Q: The target is a flavin reductase family protein from a Hadesarchaea archaeon: MKLDVAPERSYRLLYPRQIVLVGCCSPDGKPNALTIAWFMPLSMSPPLVGISVSPKRYSHSLIEQTGDFTVNIPTMDILEKVHLFGSVSGKNVEKFASLGLTAEKARLVKSPIVKECVAHLECRLTESLRTGDHTLFIGEVLAAYADERFFRNGKFDLKIFRGIYQVGGSEYATISEITKEVGKY

The starting nanobody, numbered sequentially along its chain, is: DVQLVESGGGSVQAGGSLRLSCAASGRTSSIFFAAWFRQAPGKEREFVVAIILSVGDPSYADSVKGRFTISVDNAKDTVYLQMNSLKPEDTAVYYCAARKPSSDLEEHDFYWGLGTQVTVSS

The two are predicted to dock like this:
């Protein structure tokens, strides 16, 4: 028997979701980052990524004003810090120093990358679409790179990569190293 | 809610020491992050030190590294800041801050104390 879920809570059926840190900055260069679960690849050619951000978030205005952002892939060893980046506003507090992660200069965009993350996408904002109570920011990926210890042969090595996945609320999980390759004997 | 009360501020000569306390009361069992900030007259509030209680790995601002030490007494729900080799630049109101886990990734302010004055004279 399947339990009914109210449509306004239906997004919970799409969890667990991987979480990322979105790097951004003010026009005068003050760094910020925001933890989100609502992101996805949108296109391979051109390479596009989407992030869904509430206008209530301080980072929303920064992305609009500055016109770029970064996507940074965290691991379970920094889980508590990553949670705090999603639950503390950067409006009145400089998060990197306060919460113990490091902003580094990106290669091609104004927004910083997060040093402690194992992979980074540098994105130029190309379009914004209001999607109900959130804005879908669409970014073209100008640069993408990953720590070679964790990312090999076009994929993360689950023997050592412990990505962060939100189950719901403040509950998180990671992915097991158990894999199966279809069609290989 | 959580209430934070700082104590231990005062006046001291340059090179001296002070120890600040931040006592937490209320629903404290879920606090997992504590920090000290300071604000000098005419300046923005700045970060001094933070600690994630479950990890116990403090982060210090460069300006205080090696001189200040944060510590926690979980039995008393109290966070301390030992300030050594004080400089006139350390003169500020010192604020304690804390966070509880939220039920979702929603942004909330820190719980803040009322502050305690530290004055370092040359």
């Amino acid at each position: 028997m399947k339990l009914d879920v109210a449509p306004e809570r239906s997004y919970r059926l799409l969890y667990p979701r991987q979480i990322v840190l979105v790097g951004c900055c003010s026009p005068d260069g003050k760094p910020n980052a925001l933890t989100i679960a609502w992101f996805m690849p949108l296109s391979m050619s051109p390479p596009l990524v989407g992030i869904s951000v509430s206008p209530k978030r301080y980072s929303h205005s920064l992305i609009e004003q500055t016109g770029d952002f970064t996507v940074n892939i965290p691991t379970m060893d920094i889980l508590e810090k990553v949670h705090l980046f999603g639950s503390v506003s950067g409006k009145n507090v400089e998060k990197f120093a306060s919460l113990g992660l490091t902003a580094e200069k990106a290669r091609l965009v104004k927004s910083p990358i997060v040093k402690e993350c194992v992979a980074h996408l540098e994105c130029r904002l190309t379009e914004s679409l209001r999607t109900g109570d959130h804005t879908l920011f669409i970014g073209e990926v100008l640069a993408a790179y990953a720590d070679e210890r964790f990312f090999r042969n076009g994929k993360f090595d689950l023997k050592i990569f412990r990505g962060i996945y939100q189950v719901g609320g403040s509950e998180y999980a990671t992915i097991s190293e158990i894999t199966k390759e279809v069609g290989k004997y | 809610d959580v209430q934070l009360v700082e104590s231990g501020g005062g006046s001291v000569q340059a090179g001296g020491s002070l120890r600040l306390s931040c006592a937490a009361s209320g629903r404290t069992s879920s606090i997992f992050f504590a920090a000290w900030f300071r604000q000098a007259p005419g300046k923005e509030r700045e970060f001094v030190v933070a600690i994630i209680l479950s990890v116990g790995d403090p982060s210090y601002a460069d300006s205080v590294k090696g001189r200040f030490t944060i510590s926690v007494d979980n039995a008393k729900d109290t966070v301390y800041l030992q300030m050594n080799s004080l400089k006139p630049e350390d003169t500020a109101v010192y604020y304690c801050a804390a966070r509880k886990p939220s039920s979702d990734l929603e942004e909330h302010d820190f719980y803040w104390g009322l502050g305690t004055q530290v004055t370092v004279s040359s």

A: Every structure and binding outcome here is computed rather than measured.

Q: Binder Phe33 rests on target Leu84 and Leu99, while binder Ser102 grazes target His83, Ser87 and Ser170. Suppose F33K/S102A is introduced. What happens to binding?

A: It probably weakens, so the starting design remains the template, the best so far. No reliable pose emerges. Lysine may suit those leucines poorly, though either replacement could be responsible.

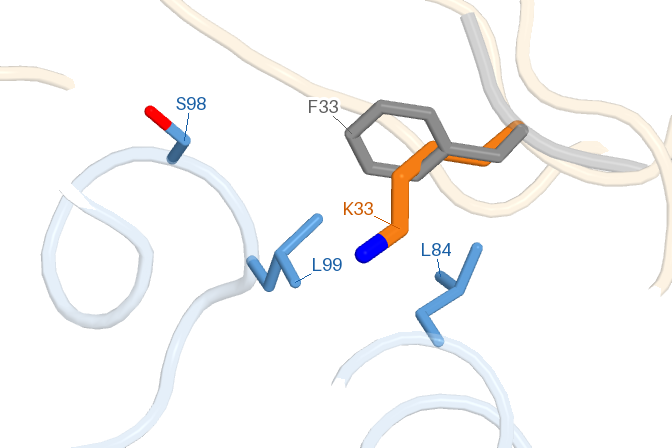
F33K is overlaid on the template pose, old side chain gray and new orange, with target Leu84, Ser98 and Leu99 in blue. Each close-up shows one of several predicted models, with close polar atoms joined by dashes; the description keeps to bonds found in a majority of the models.

Q: What happens to affinity with S102H alone, at that same lightly touching serine?

A: Predicted affinity falls, with no dependable pose. A ring may be too bulky for this spot in CDR3.

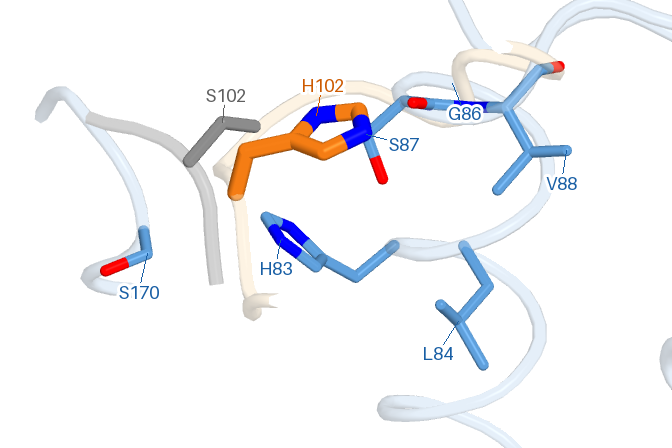
S102H is overlaid on the template pose near target His83, Ser87 and Ser170.

Q: Phe33 lies against the target's leucine pair, and Asp104 brushes target Gly169. After F33L/D104Y, how well does the nanobody bind?

A: Probably less well. Its placement is uncertain, so contacts cannot show which replacement hurts.

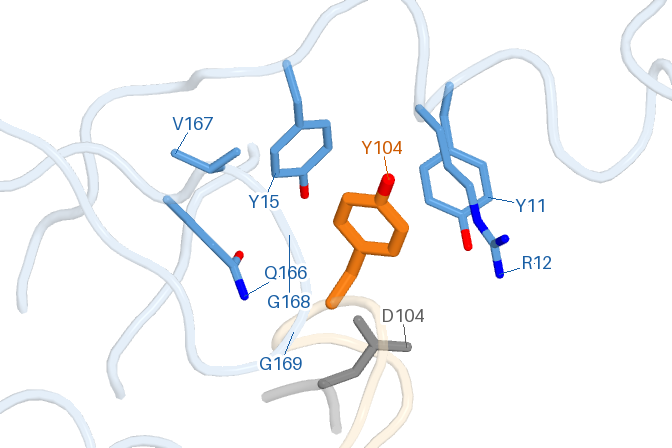
D104Y appears with target Arg12, Gln166 and Gly169.

Q: Binder Glu106 skims target Arg57, Gly86 and Ser87. How does F33L/E106A, which also shrinks the leucine-facing side chain, fare against the template?

A: It is predicted to fare worse, with no settled pose. Losing the aromatic ring might matter, but F33L is not isolated.

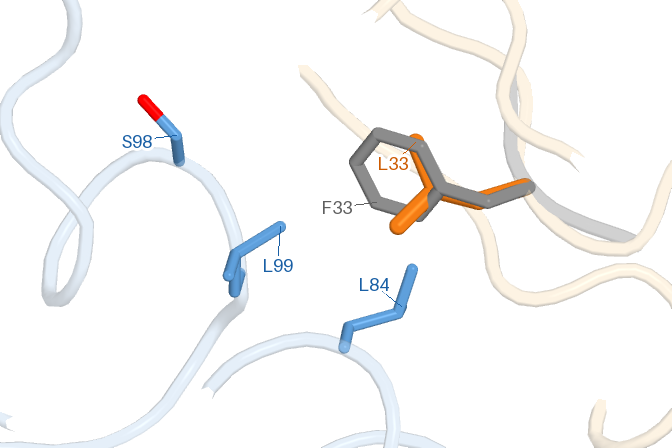
F33L is overlaid on the template pose beside target Leu84, Ser98 and Leu99.

Q: Leu105 nestles against target Thr35, Gly86 and Gln166, with a backbone hydrogen bond to Arg57. Binder His108 pairs backbones with target Ser87. What would L105Y/H108F do?

A: Binding would probably weaken. No trustworthy pose results; the larger side chains may crowd a loop lying close to the target.

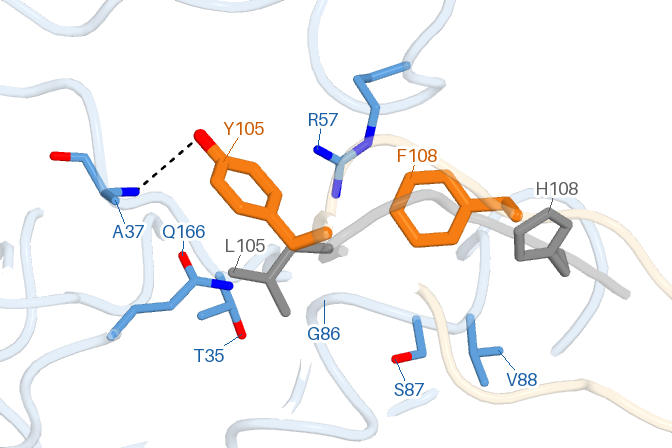
L105Y/H108F appears with target Thr35, Arg57, Ser87 and Gln166.

Q: In CDR2, Ile52 contacts target Glu80, Lys81 and Leu84. What happens to affinity with I52R?

A: Modelled affinity falls, and the pose is unresolved. Despite the nearby glutamate, this spot may prefer compact hydrophobic packing to a long, charged side chain.

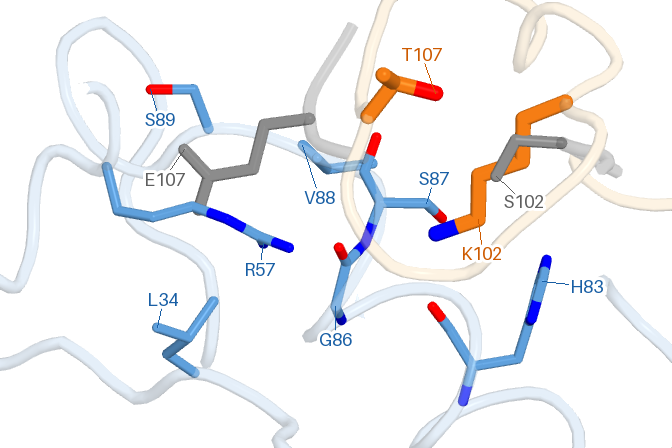
E107T/S102K, a separate variant, is overlaid on the template pose near target Arg57, His83 and Ser89.



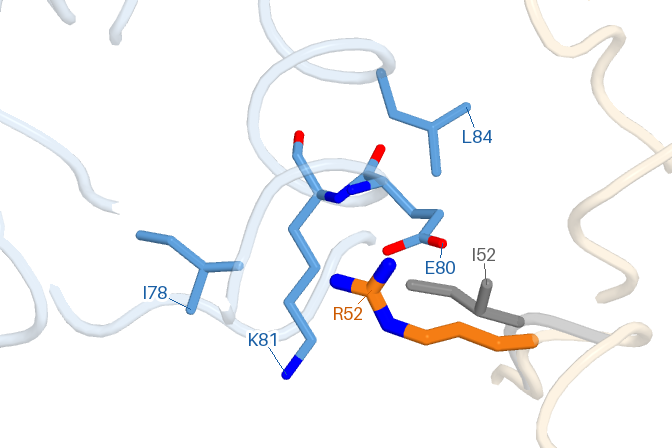
I52R is overlaid on the template pose near target Glu80, Lys81 and Leu84.

Q: Stepping back to the variant just before I52R, Glu107 lies along target Ser87, Val88 and Ser89 and forms salt bridges with Arg57 and Lys95. How is binding after S102K/E107T, which also replaces the lightly touching serine?

A: Probably weaker, without a reliable pose. Removing an acid beside those basic residues may hurt, as may the added lysine.

Q: In CDR3, Pro101 only grazes target His83. How does P101V compare with the template?

A: It is predicted to fare far better and becomes the template. Val101 merely brushes target His83 and Ser170, but binder Ser102 gains a backbone hydrogen bond to His83. Binder Asp104 gains a salt bridge with target Arg12 and backbone pairing with Gly169, while Glu107 loses its bridge to target Lys95. Removing proline's rigid ring plausibly lets the loop settle.

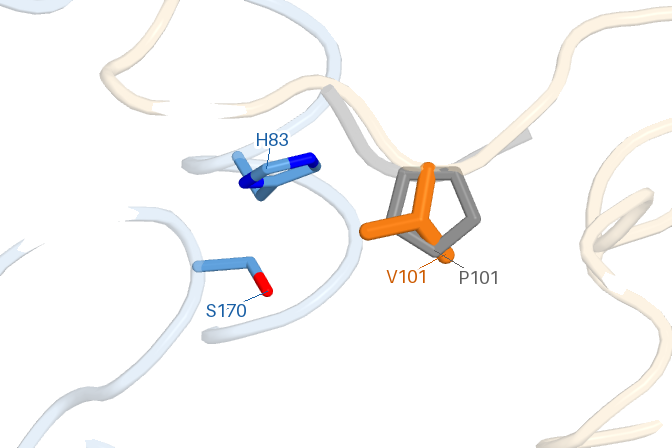
P101V appears with target His83 and Ser170.

Q: Phe32 leans on target His83 and Leu84, and Glu107 still bridges to target Arg57. Suppose F32T/E107W is introduced. What happens?

A: Binding probably weakens greatly, and no convincing pose remains. Threonine offers less hydrophobic surface and tryptophan trades charge for bulk; either could contribute.

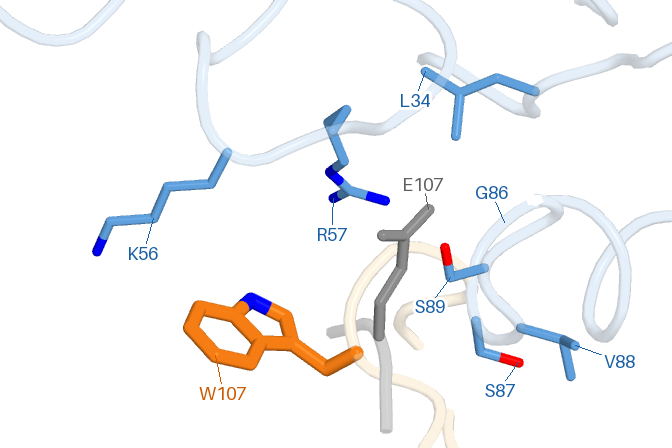
E107W is overlaid on the template pose near target Arg57, Val88 and Ser89.

Q: Arg99 touches target Val88 and hydrogen-bonds to Ser87's backbone. What happens to affinity when it and Phe32 change in F32L/R99V?

A: Predicted affinity rises, and both replacements enter the template. Leu32 keeps target Leu84 but loses His83; Val99 keeps target Val88 but loses the hydrogen bond. Phe33 gains target Ser98, and Glu107 slips off target Ser87. Smaller aliphatic side chains may fit this hydrophobic patch better, though neither earns separate credit.

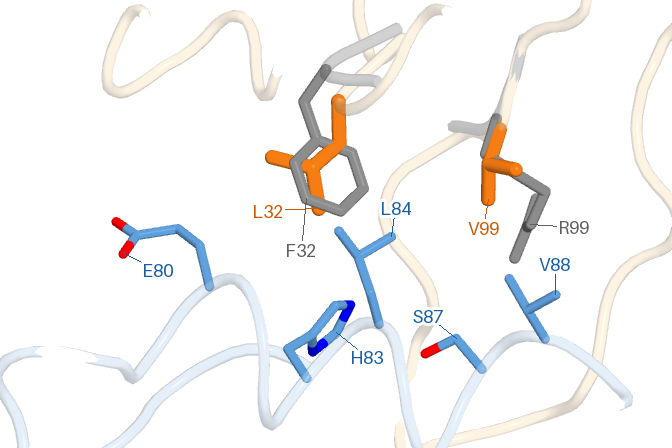
F32L/R99V appears with target His83, Leu84, Ser87 and Val88.

Q: Ser54 just reaches target Glu80, and Ser103 skims target Gly169 and Ser170. After S54P/S103R, how well does the nanobody bind?

A: Probably less well. Pro54 makes no lasting contact, and Arg103 only grazes target Gly169. Ser102 and Leu105 gain packing against target Ser87 and Gln166 respectively, but Val55 loses target Glu80. Proline may distort CDR2.

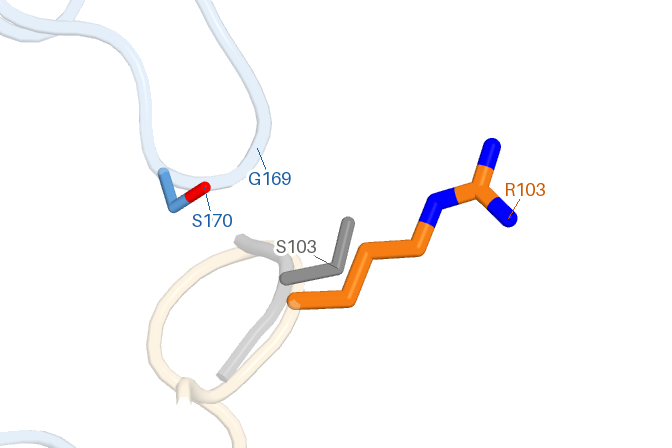
S103R appears with target Gly169 and Ser170.

Q: Glu107 contacts target Arg57 and Ser89, and Phe110 covers target Val88 and Val93. How does E107R/F110Q fare?

A: Far worse than the template, by prediction, with no clear pose. Charge repulsion from target Arg57 and lost hydrophobic cover are both plausible causes.

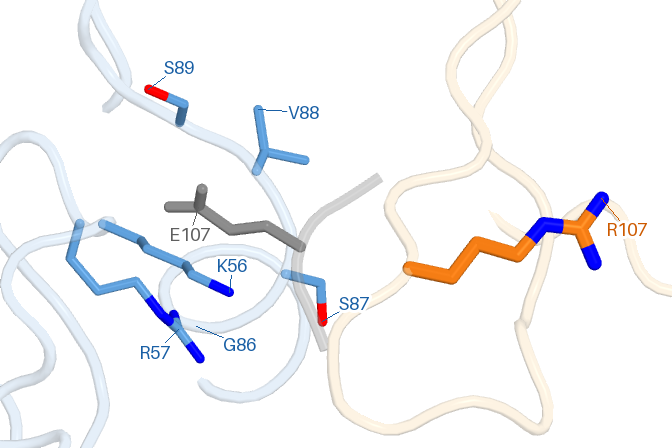
E107R is overlaid on the template pose near target Lys56, Arg57 and Ser89.

Q: Glu106 now only brushes target Ser87. What would E106A alone do to binding?

A: It would probably weaken it sharply. Ala106 lightly touches target Arg57, Gly86 and Ser87, so the contacts leave the drop unexplained.

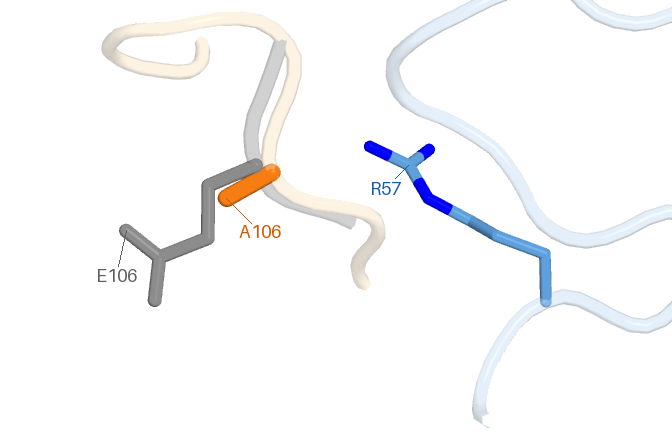
E106A appears with target Arg57.

Q: Asp104 bonds to target Arg12 and Gly169, while Leu105 sits against target Thr35, His83 and Gly86. What happens to affinity with D104E/L105I?

A: Computed affinity falls steeply. Glu104 keeps the salt bridge but loses the hydrogen bonds to target Gly169. Ile105 keeps its backbone bond to target Arg57 but packs only against Gly86. Ser102 loses its bond to target His83, and Glu107 swaps its bridge from target Arg57 to Lys95, adding a bond to Tyr58's backbone. Exact length and branching seem important here.

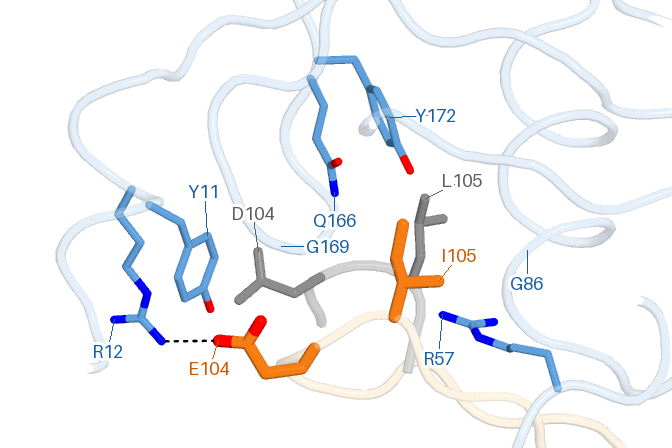
D104E/L105I appears with target Arg12, Arg57, Gly86 and Gly169.

Q: Ser103 lightly meets target Gly169 and Ser170, and Glu107 holds target Arg57 and Ser89. How is binding after S103T/E107D?

A: Probably much weaker. Asp107 keeps those partners and bonds to target Tyr58's backbone. Binder Thr103, Glu106 and His108 gain backbone bonds to target Gly169, Gly86 and Ser89 respectively. Yet Ser102 and Asp104 lose their bonds to target His83 and Gly169, suggesting that the new bonds cannot compensate for a shifted loop.

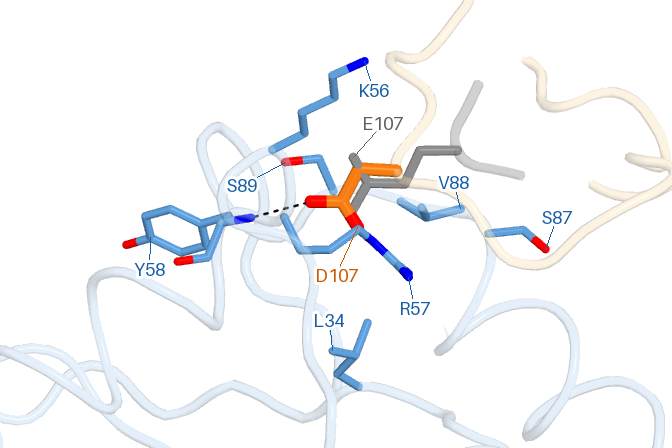
E107D appears with target Arg57, Tyr58 and Ser89.

Q: Phe33 meets target Leu84, Ser98 and Leu99, and Val55 touches target Glu80. How does F33Y/V55I fare?

A: It is predicted to fare better and becomes the template. Both positions keep their contacts, and Tyr33 adds a hydrogen bond to target Ser98's backbone, although Glu107 loses its salt bridge with target Arg57. Adding a hydroxyl while keeping the ring may help, as may the larger isoleucine.

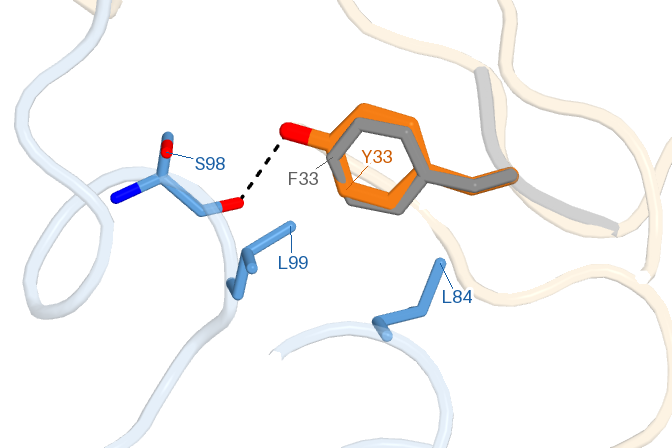
F33Y appears with target Leu84, Ser98 and Leu99.

Q: Which design is best overall?

A: F32L/F33Y/V55I/R99V/P101V, predicted to bind far better than the start: DVQLVESGGGSVQAGGSLRLSCAASGRTSSILYAAWFRQAPGKEREFVVAIILSIGDPSYADSVKGRFTISVDNAKDTVYLQMNSLKPEDTAVYYCAAVKVSSDLEEHDFYWGLGTQVTVSS

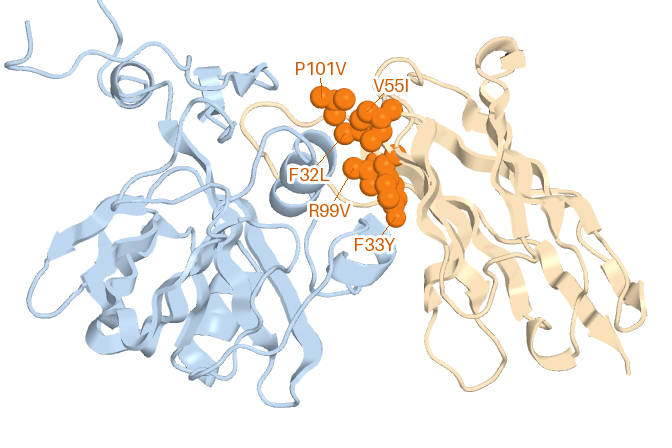
The final complex shows the target in pale blue and the binder in pale orange, with changed side chains as orange spheres.

Q: What does this target want from a binder?

A: The predictions favor hydrophobic cover over target Leu84, Val88, Val93 and the stretch from Ala97 to Leu99. The binder supplies it through aliphatic Leu32, Ile52 and Val99 and aromatic Tyr33, Phe37, Phe47 and Phe110, with Ile55 against target Glu80.

In CDR3, they favor valine over proline at 101, small Ser102 beside target His83, Asp104 reaching target Arg12 and Gly169, Leu105 against target Thr35 and Gly86, and His108 pairing backbones with target Ser87. Binder Glu106 and Glu107 are worth keeping, although the latter's salt bridges appear dispensable.

They disfavor arginine at 52, histidine at 102 and alanine at 106. Paired replacements also caution against putting charged or polar side chains in place of the hydrophobic cover, and against even conservative changes that disturb CDR3's backbone bonds.